# A minibinder against an AsnC family protein

The target is an AsnC family protein from Pseudomonadota, possibly a single domain of it: MRALEESGAIKGYRAQLDPAALSLEFSAIVFVTLREGDRSAVEAFETAVAEVPNVIQAQRLFGDPDYILHVVVRDLAAFQRIYDARLSSLPGVQRLTSTLVMKSVVEDRTLPL

The starting design is a 69-residue minibinder: HRVTVSATFSGGNEDMEDMMEDFFERIRRALDDGNDDVQLVFTFDDDVGEEDKRRFWRLLRDLYREYFQ

Co-folded model of the target and the binder:
């Protein structure tokens, strides 16, 4: 499952403005642990997560946690809304652990011209 | 210089507000120390109430506004 999601990633070629101009200033990694590991539970979760907006990738892991989700949103408020309305209600979820990165200001600075 | 600040919030802990304030204070300190990469890791256990979750999100938004205007 690679081509269509990758094509979504080329939606706007604005390299110098990617995070801010595209309102992609907020990204999160969400680790998911399911209560049950049987086929039915896995299929229900995967079907549901595929419909969650702004989840640009979901990877099944061997071990704990069961999945890594890559979530990209316009801002923190949008992440909270997706978290509350979508992620926390995904079927079979035992635990969600969210990782947010607060990056140094100067790593990728574009010169003001 | 990566620093990870993590917390698991449980509704059975009556010190929830203090735990949240400590979590965000640790994050602020890590940012003020000039670390290049500060990661926030958080988990809500099933018994965390909606009011506590709303408080968490408000504190997080306040932090973002303070450091990323």
């Amino acid at each position: 499952m690679r081509a269509l999601e990758e094509s979504g990633a080329i939606k706007g070629y604005r390299a110098q403005l990617d995070p801010a101009a595209l309102s992609l200033e907020f990204s999160a990694i969400v680790f998911v642990t399911l209560r049950e590991g049987d086929r039915s539970a896995v299929e229900a979760f995967e079907t549901a997560v595929a419909e969650v907006p702004n989840v640009i990738q979901a990877q099944r892991l061997f071990g704990d946690p069961d999945y890594i989700l890559h979530v990209v949103v316009r801002d923190l408020a949008a992440f909270q809304r997706i978290y509350d309305a979508r992620l926390s209600s995904l079927p079979g979820v035992q635990r969600l652990t969210s990782t947010l990165v607060m990056k140094s200001v100067v790593e990728d600075r574009t010169l003001p011209l | 210089h990566r620093v990870t600040v993590s917390a698991t919030f449980s509704g059975g802990n009556e010190d929830m507000e203090d735990m949240m304030e400590d979590f965000f204070e640790r994050i602020r300190r890590a940012l003020d120390d000039g670390n290049d990469d500060v990661q926030l890791v958080f988990t809500f256990d099933d018994d965390v109430g909606e009011e506590d979750k709303r408080r968490f999100w408000r504190l997080l938004r306040d932090l973002y506004r303070e450091y990323f205007q």

The binder's second strand pairs with the target strand running from Q94 to L100, while its second helix lies against target L76, F79, Q80 and Y83. All structures and binding outcomes here are computational predictions, not measurements. Each candidate is built on and compared with the baseline, the best design so far.

## The paired strand and neighboring helix

The first candidate is L40→I/F44→Y/R61→K. Binder L40 packs against target L100 and M102, F44 meets Y83, and R61 touches L76 and hydrogen-bonds to Q80. The combination is predicted to diminish binding and is dropped. Y44 and K61 preserve their predecessors' contacts, but I40 loses its packing against L100, one possible cause.

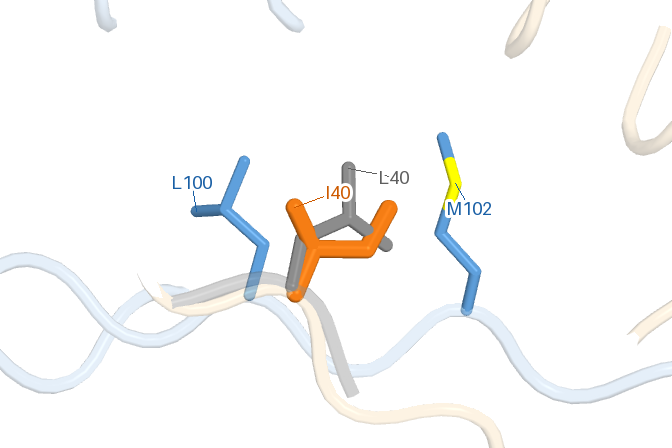
L40→I beside target L100 and M102, with the old side chain gray, the new one orange and target residues blue. Only one of the repeated predictions is pictured each time, with dashes for its possible hydrogen bonds; some don't hold up in repeat predictions, and the text doesn't count them.

K53→R changes a helix residue with no stable target contact. It is predicted to boost binding and becomes the baseline. R53 forms a salt bridge with target D84, probably because arginine's longer reach and broad guanidinium group suit that carboxylate.

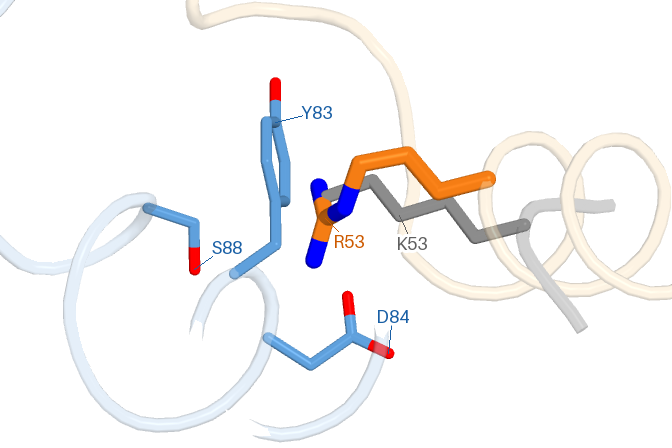
K53→R near target Y83, D84 and S88.

Next comes D36→S/F42→H/L60→I. D36 makes a backbone hydrogen bond with target S104, F42 packs against S98 and L100, and L60 rests on L76. The predicted effect is strongly negative, so the baseline stands. S36 loses the hydrogen bond and H42 loses L100, while I60 still meets L76. Polar histidine may suit a leucine neighbor poorly, though any of the three could contribute.

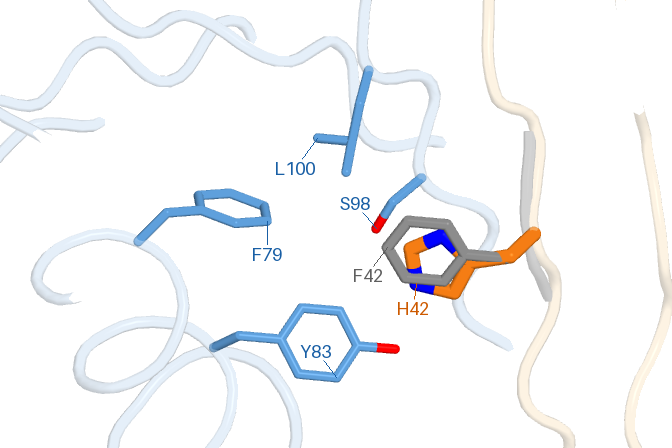
F42→H among target F79, Y83, S98 and L100.

Q39→A trims a strand residue lying against target T99 and V101. Predicted binding is essentially unchanged, and Q39 stays. Alanine only grazes the target, which suggests the glutamine's packing contributes little.

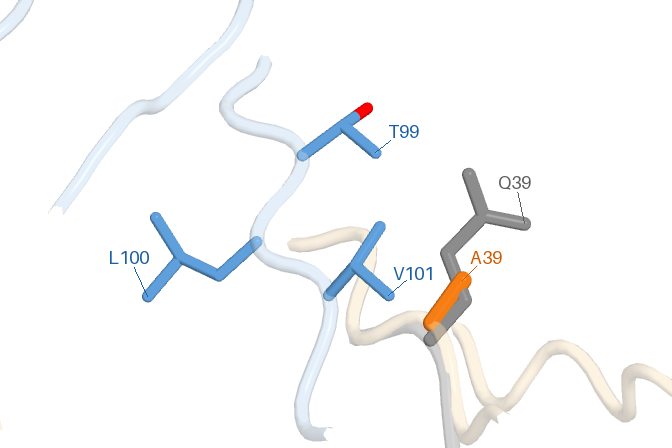
Q39→A beside target T99, L100 and V101.

F44→W/W57→H alters two aromatics: F44 touches target Y83, and W57 packs against F79, Q80 and Y83. This is predicted to diminish binding sharply and is discarded. The complex cannot be modeled with confidence, so there are no new contacts to read. Crowding at 44 and lost nonpolar surface at 57 are both plausible.

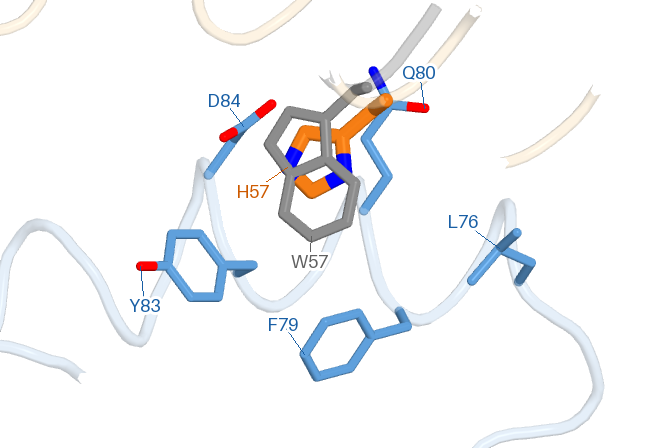
W57→H with target L76, F79, Q80, Y83 and D84.

## Along the strand pairing

In F42→W/D45→E, the phenylalanine packs against target S98 and L100, whereas the aspartate scarcely reaches Q94 and R95. The predicted effect is positive, and both substitutions enter the baseline. W42 extends to target F79, E45 forms a salt bridge with R95, and R53 now also leans on Y83. Added reach could help at either position, apparently outweighing a lost backbone bond between binder V38 and target M102.

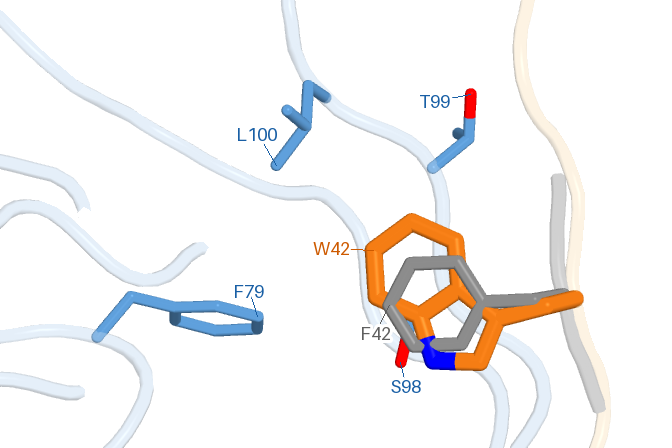
F42→W beside target F79, S98, T99 and L100.

L40→R/F44→Y follows. L40 now makes a backbone hydrogen bond to target T99, while F44 packs against Y83 and pairs with L96 through its backbone. Predicted binding falls steeply, and neither substitution is kept. Those contacts survive, but R53 comes away from Y83. The new charge or hydroxyl may be awkward to bury, although the contacts do not explain so large a drop.

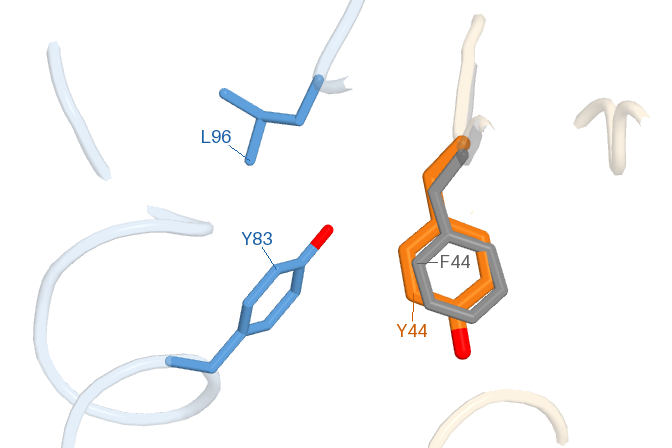
F44→Y between target Y83 and L96.

D37→L/F44→Y pairs the same change beside target Y83 with replacement of an aspartate touching M102. It is predicted to diminish binding greatly, leaving the baseline in place. L37 finds no lasting partner, D46 stops packing against target Q94, and R53 again leaves Y83. Tyrosine's hydroxyl may disturb the packing around Y83, but it is never tested alone.

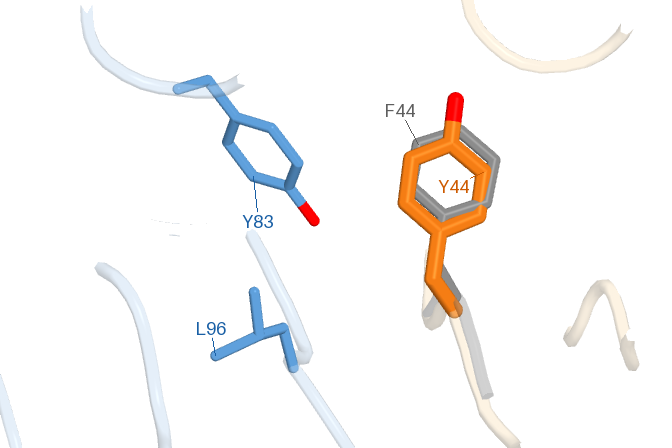
F44→Y with target Y83 and L96.

W42→F/F44→K/E45→N changes the residues contacting target F79, S98 and L100 (W42), Y83 (F44) and R95 (E45). The predicted effect is heavily negative, and the candidate is set aside. The binder shifts, the F79 contact goes, and the salt bridges to R95 and D84 both break. Lysine is probably a poor stand-in for a ring against Y83, though the causes cannot be separated.

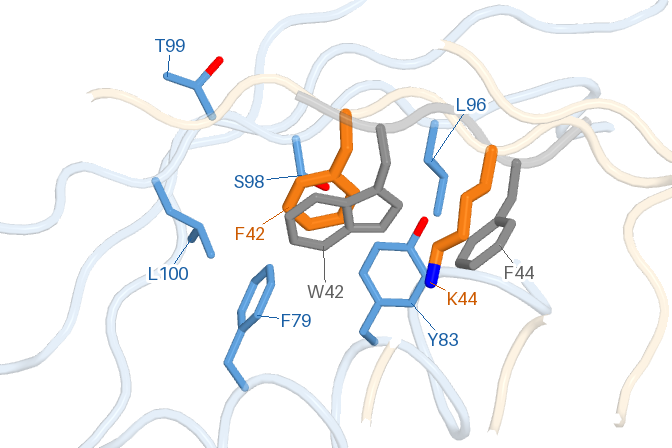
W42→F and F44→K with target F79, Y83, L96, S98, T99 and L100.

## Around target Q80 and R95

R61→Y replaces a helix residue that hydrogen-bonds to target Q80. The predicted effect is neutral, so R61 remains. Tyrosine keeps that bond and packs against L76, A77 and Q80, suggesting that the position needs no positive charge and gains little from extra contact.

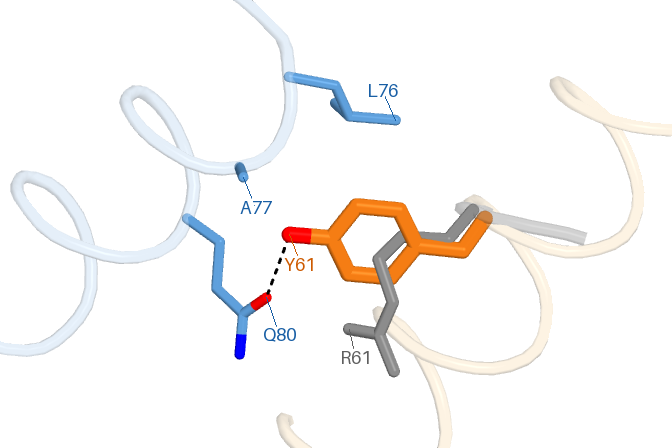
R61→Y near target L76, A77 and Q80.

With Q39→Y/E45→Y, the outgoing glutamine only brushes target T99, while the glutamate packs against R95 and forms a salt bridge with it. Predicted binding holds about level, and the baseline is unchanged. Y39 reaches M102, and Y45 lies against Q94 and R95. This packing may compensate for the lost salt bridge.

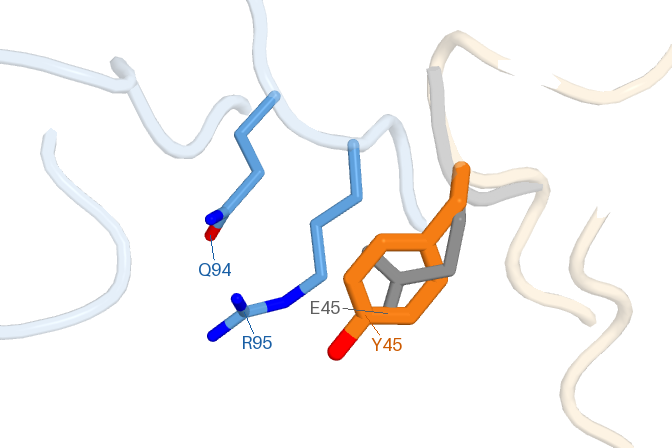
E45→Y beside target Q94 and R95.

## Where strand, loop and helix meet

F44→I/D46→W replaces the ring against target Y83 and a loop aspartate that contacts Q94 and forms a salt bridge with R35. The pair is predicted to diminish binding and is not retained. I44 still touches Y83 and W46 still touches Q94, but the salt bridge goes, as do R53's packing against Y83 and a hydrogen bond from W57 to target D84. Isoleucine may support this cluster less well than a flat ring.

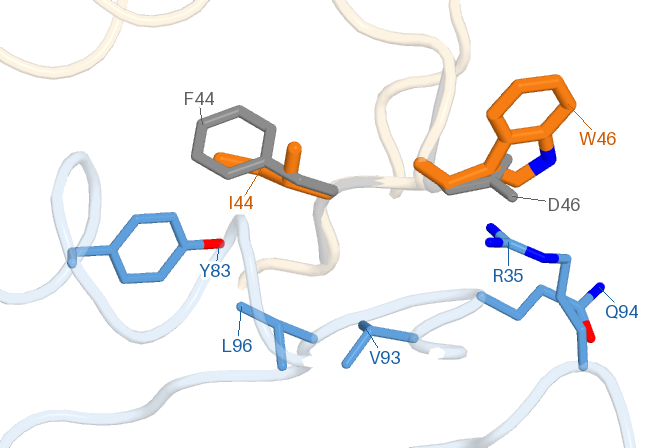
F44→I and D46→W with target R35, Y83, V93, Q94 and L96.

F44→W/E45→K/R53→Q changes two residues that touch target Y83, F44 and R53, and the two bridging to R95 and D84, E45 and R53. A large negative effect is predicted, and the baseline stays. W44 gains a hydrogen bond to Y83, but K45 and Q53 make no persistent contact. Losing both salt bridges probably matters, and R95 may also repel the lysine.

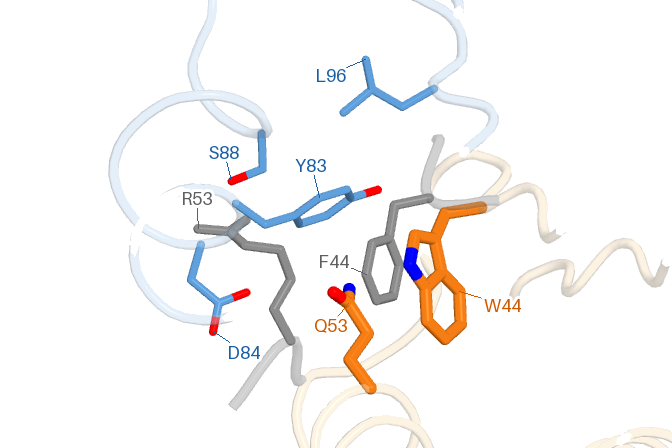
F44→W and R53→Q with target Y83, D84, S88 and L96.

In I27→A/D46→A/E50→F, only D46 starts with stable contacts, to target R35 and Q94. The set is predicted to boost binding, and all three substitutions are carried forward. A46 keeps the backbone bond and packing with Q94 but gives up the salt bridge. F50 packs against target D84, A27 stays off the interface, and W42 loses touch with F79. Swapping an acid near D84 for a packing ring may help, although no substitution is isolated.

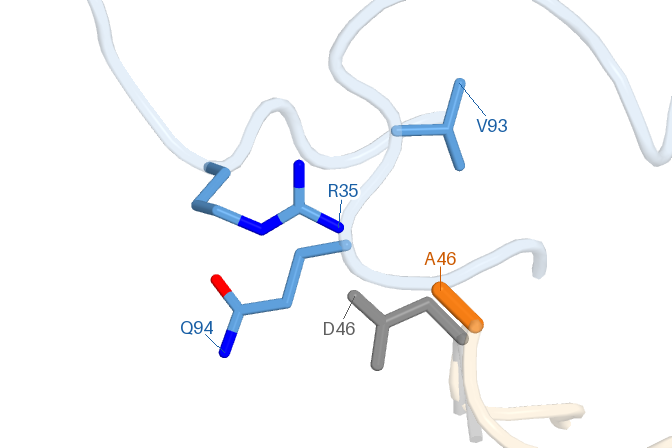
D46→A near target R35, V93 and Q94.

## The helix face and surrounding positions

L60→V shortens the helix residue resting on target L76. On its own, it is predicted to diminish binding severely, so leucine stays. V60 still touches L76 and W42 regains F79, so the contacts alone do not explain the loss. Valine and the isoleucine tried earlier both branch at the β-carbon, which may impair the helix or its snug fit against L76.

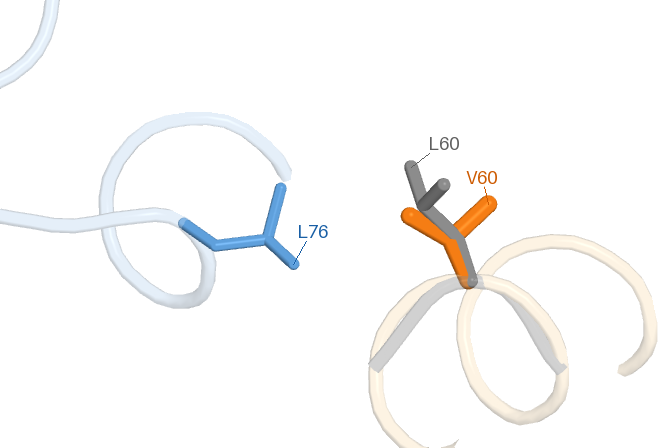
L60→V beside target L76.

T4→I changes a first-strand residue with no regular target contact. No appreciable change in binding is predicted, and T4 is retained. Isoleucine makes no contact either, as expected this far from the site.

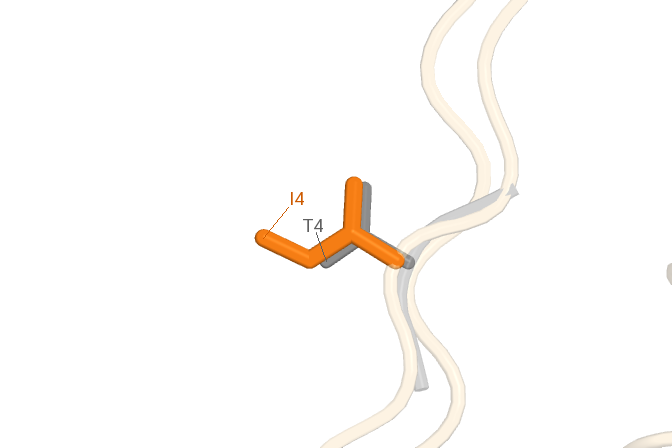
T4→I, with no target residue close enough to draw.

E45→D/A46→D restores two starting residues, replacing a glutamate that packs and pairs charges with target R95 and an alanine that meets Q94. The predicted effect is negative, so both are rejected. D46 recovers the R35 salt bridge, and D45 bridges to R95 but no longer packs against it. Packing along the arginine may be worth more than an added charge pair.

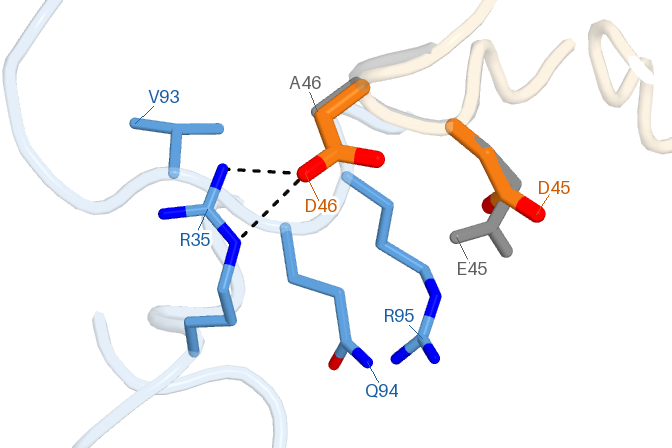
E45→D and A46→D with target R35, V93, Q94 and R95.

## What the target wants

The best design carries I27→A/F42→W/D45→E/D46→A/E50→F/K53→R. Its interface is modeled with confidence, and it is predicted to bind far better than the start.

Its sequence is: HRVTVSATFSGGNEDMEDMMEDFFERARRALDDGNDDVQLVWTFEADVGFEDRRRFWRLLRDLYREYFQ

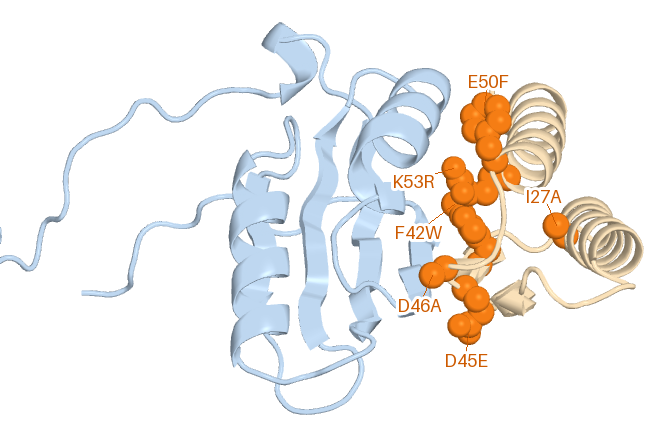
The final complex, with the target pale blue, the binder pale orange and side chains that differ from the start as orange spheres.

The predictions favor a binder strand whose backbone pairs with target Q94, L96 and S98. It carries a large aromatic at 42 against L100, threonine at 43 bonding to T97, and phenylalanine at 44 against Y83. Position 45 seems to need enough length to pack along R95, and alanine suffices at 46.

On the helix, the single-substitution evidence is clearest for arginine at 53, facing target D84, and leucine at 60, against L76. F50, W57 and Y64 complete that face, though the first two change only in combinations and Y64 is untested. Positions 4, 39 and 61 tolerate the replacements tried.

The predictions argue against β-branched residues at 60 and, less directly, against histidine at 42 or 57 and lysine at 45. Replacing F44 also looks risky: every candidate that does so has weaker predicted binding, although each carries other substitutions too.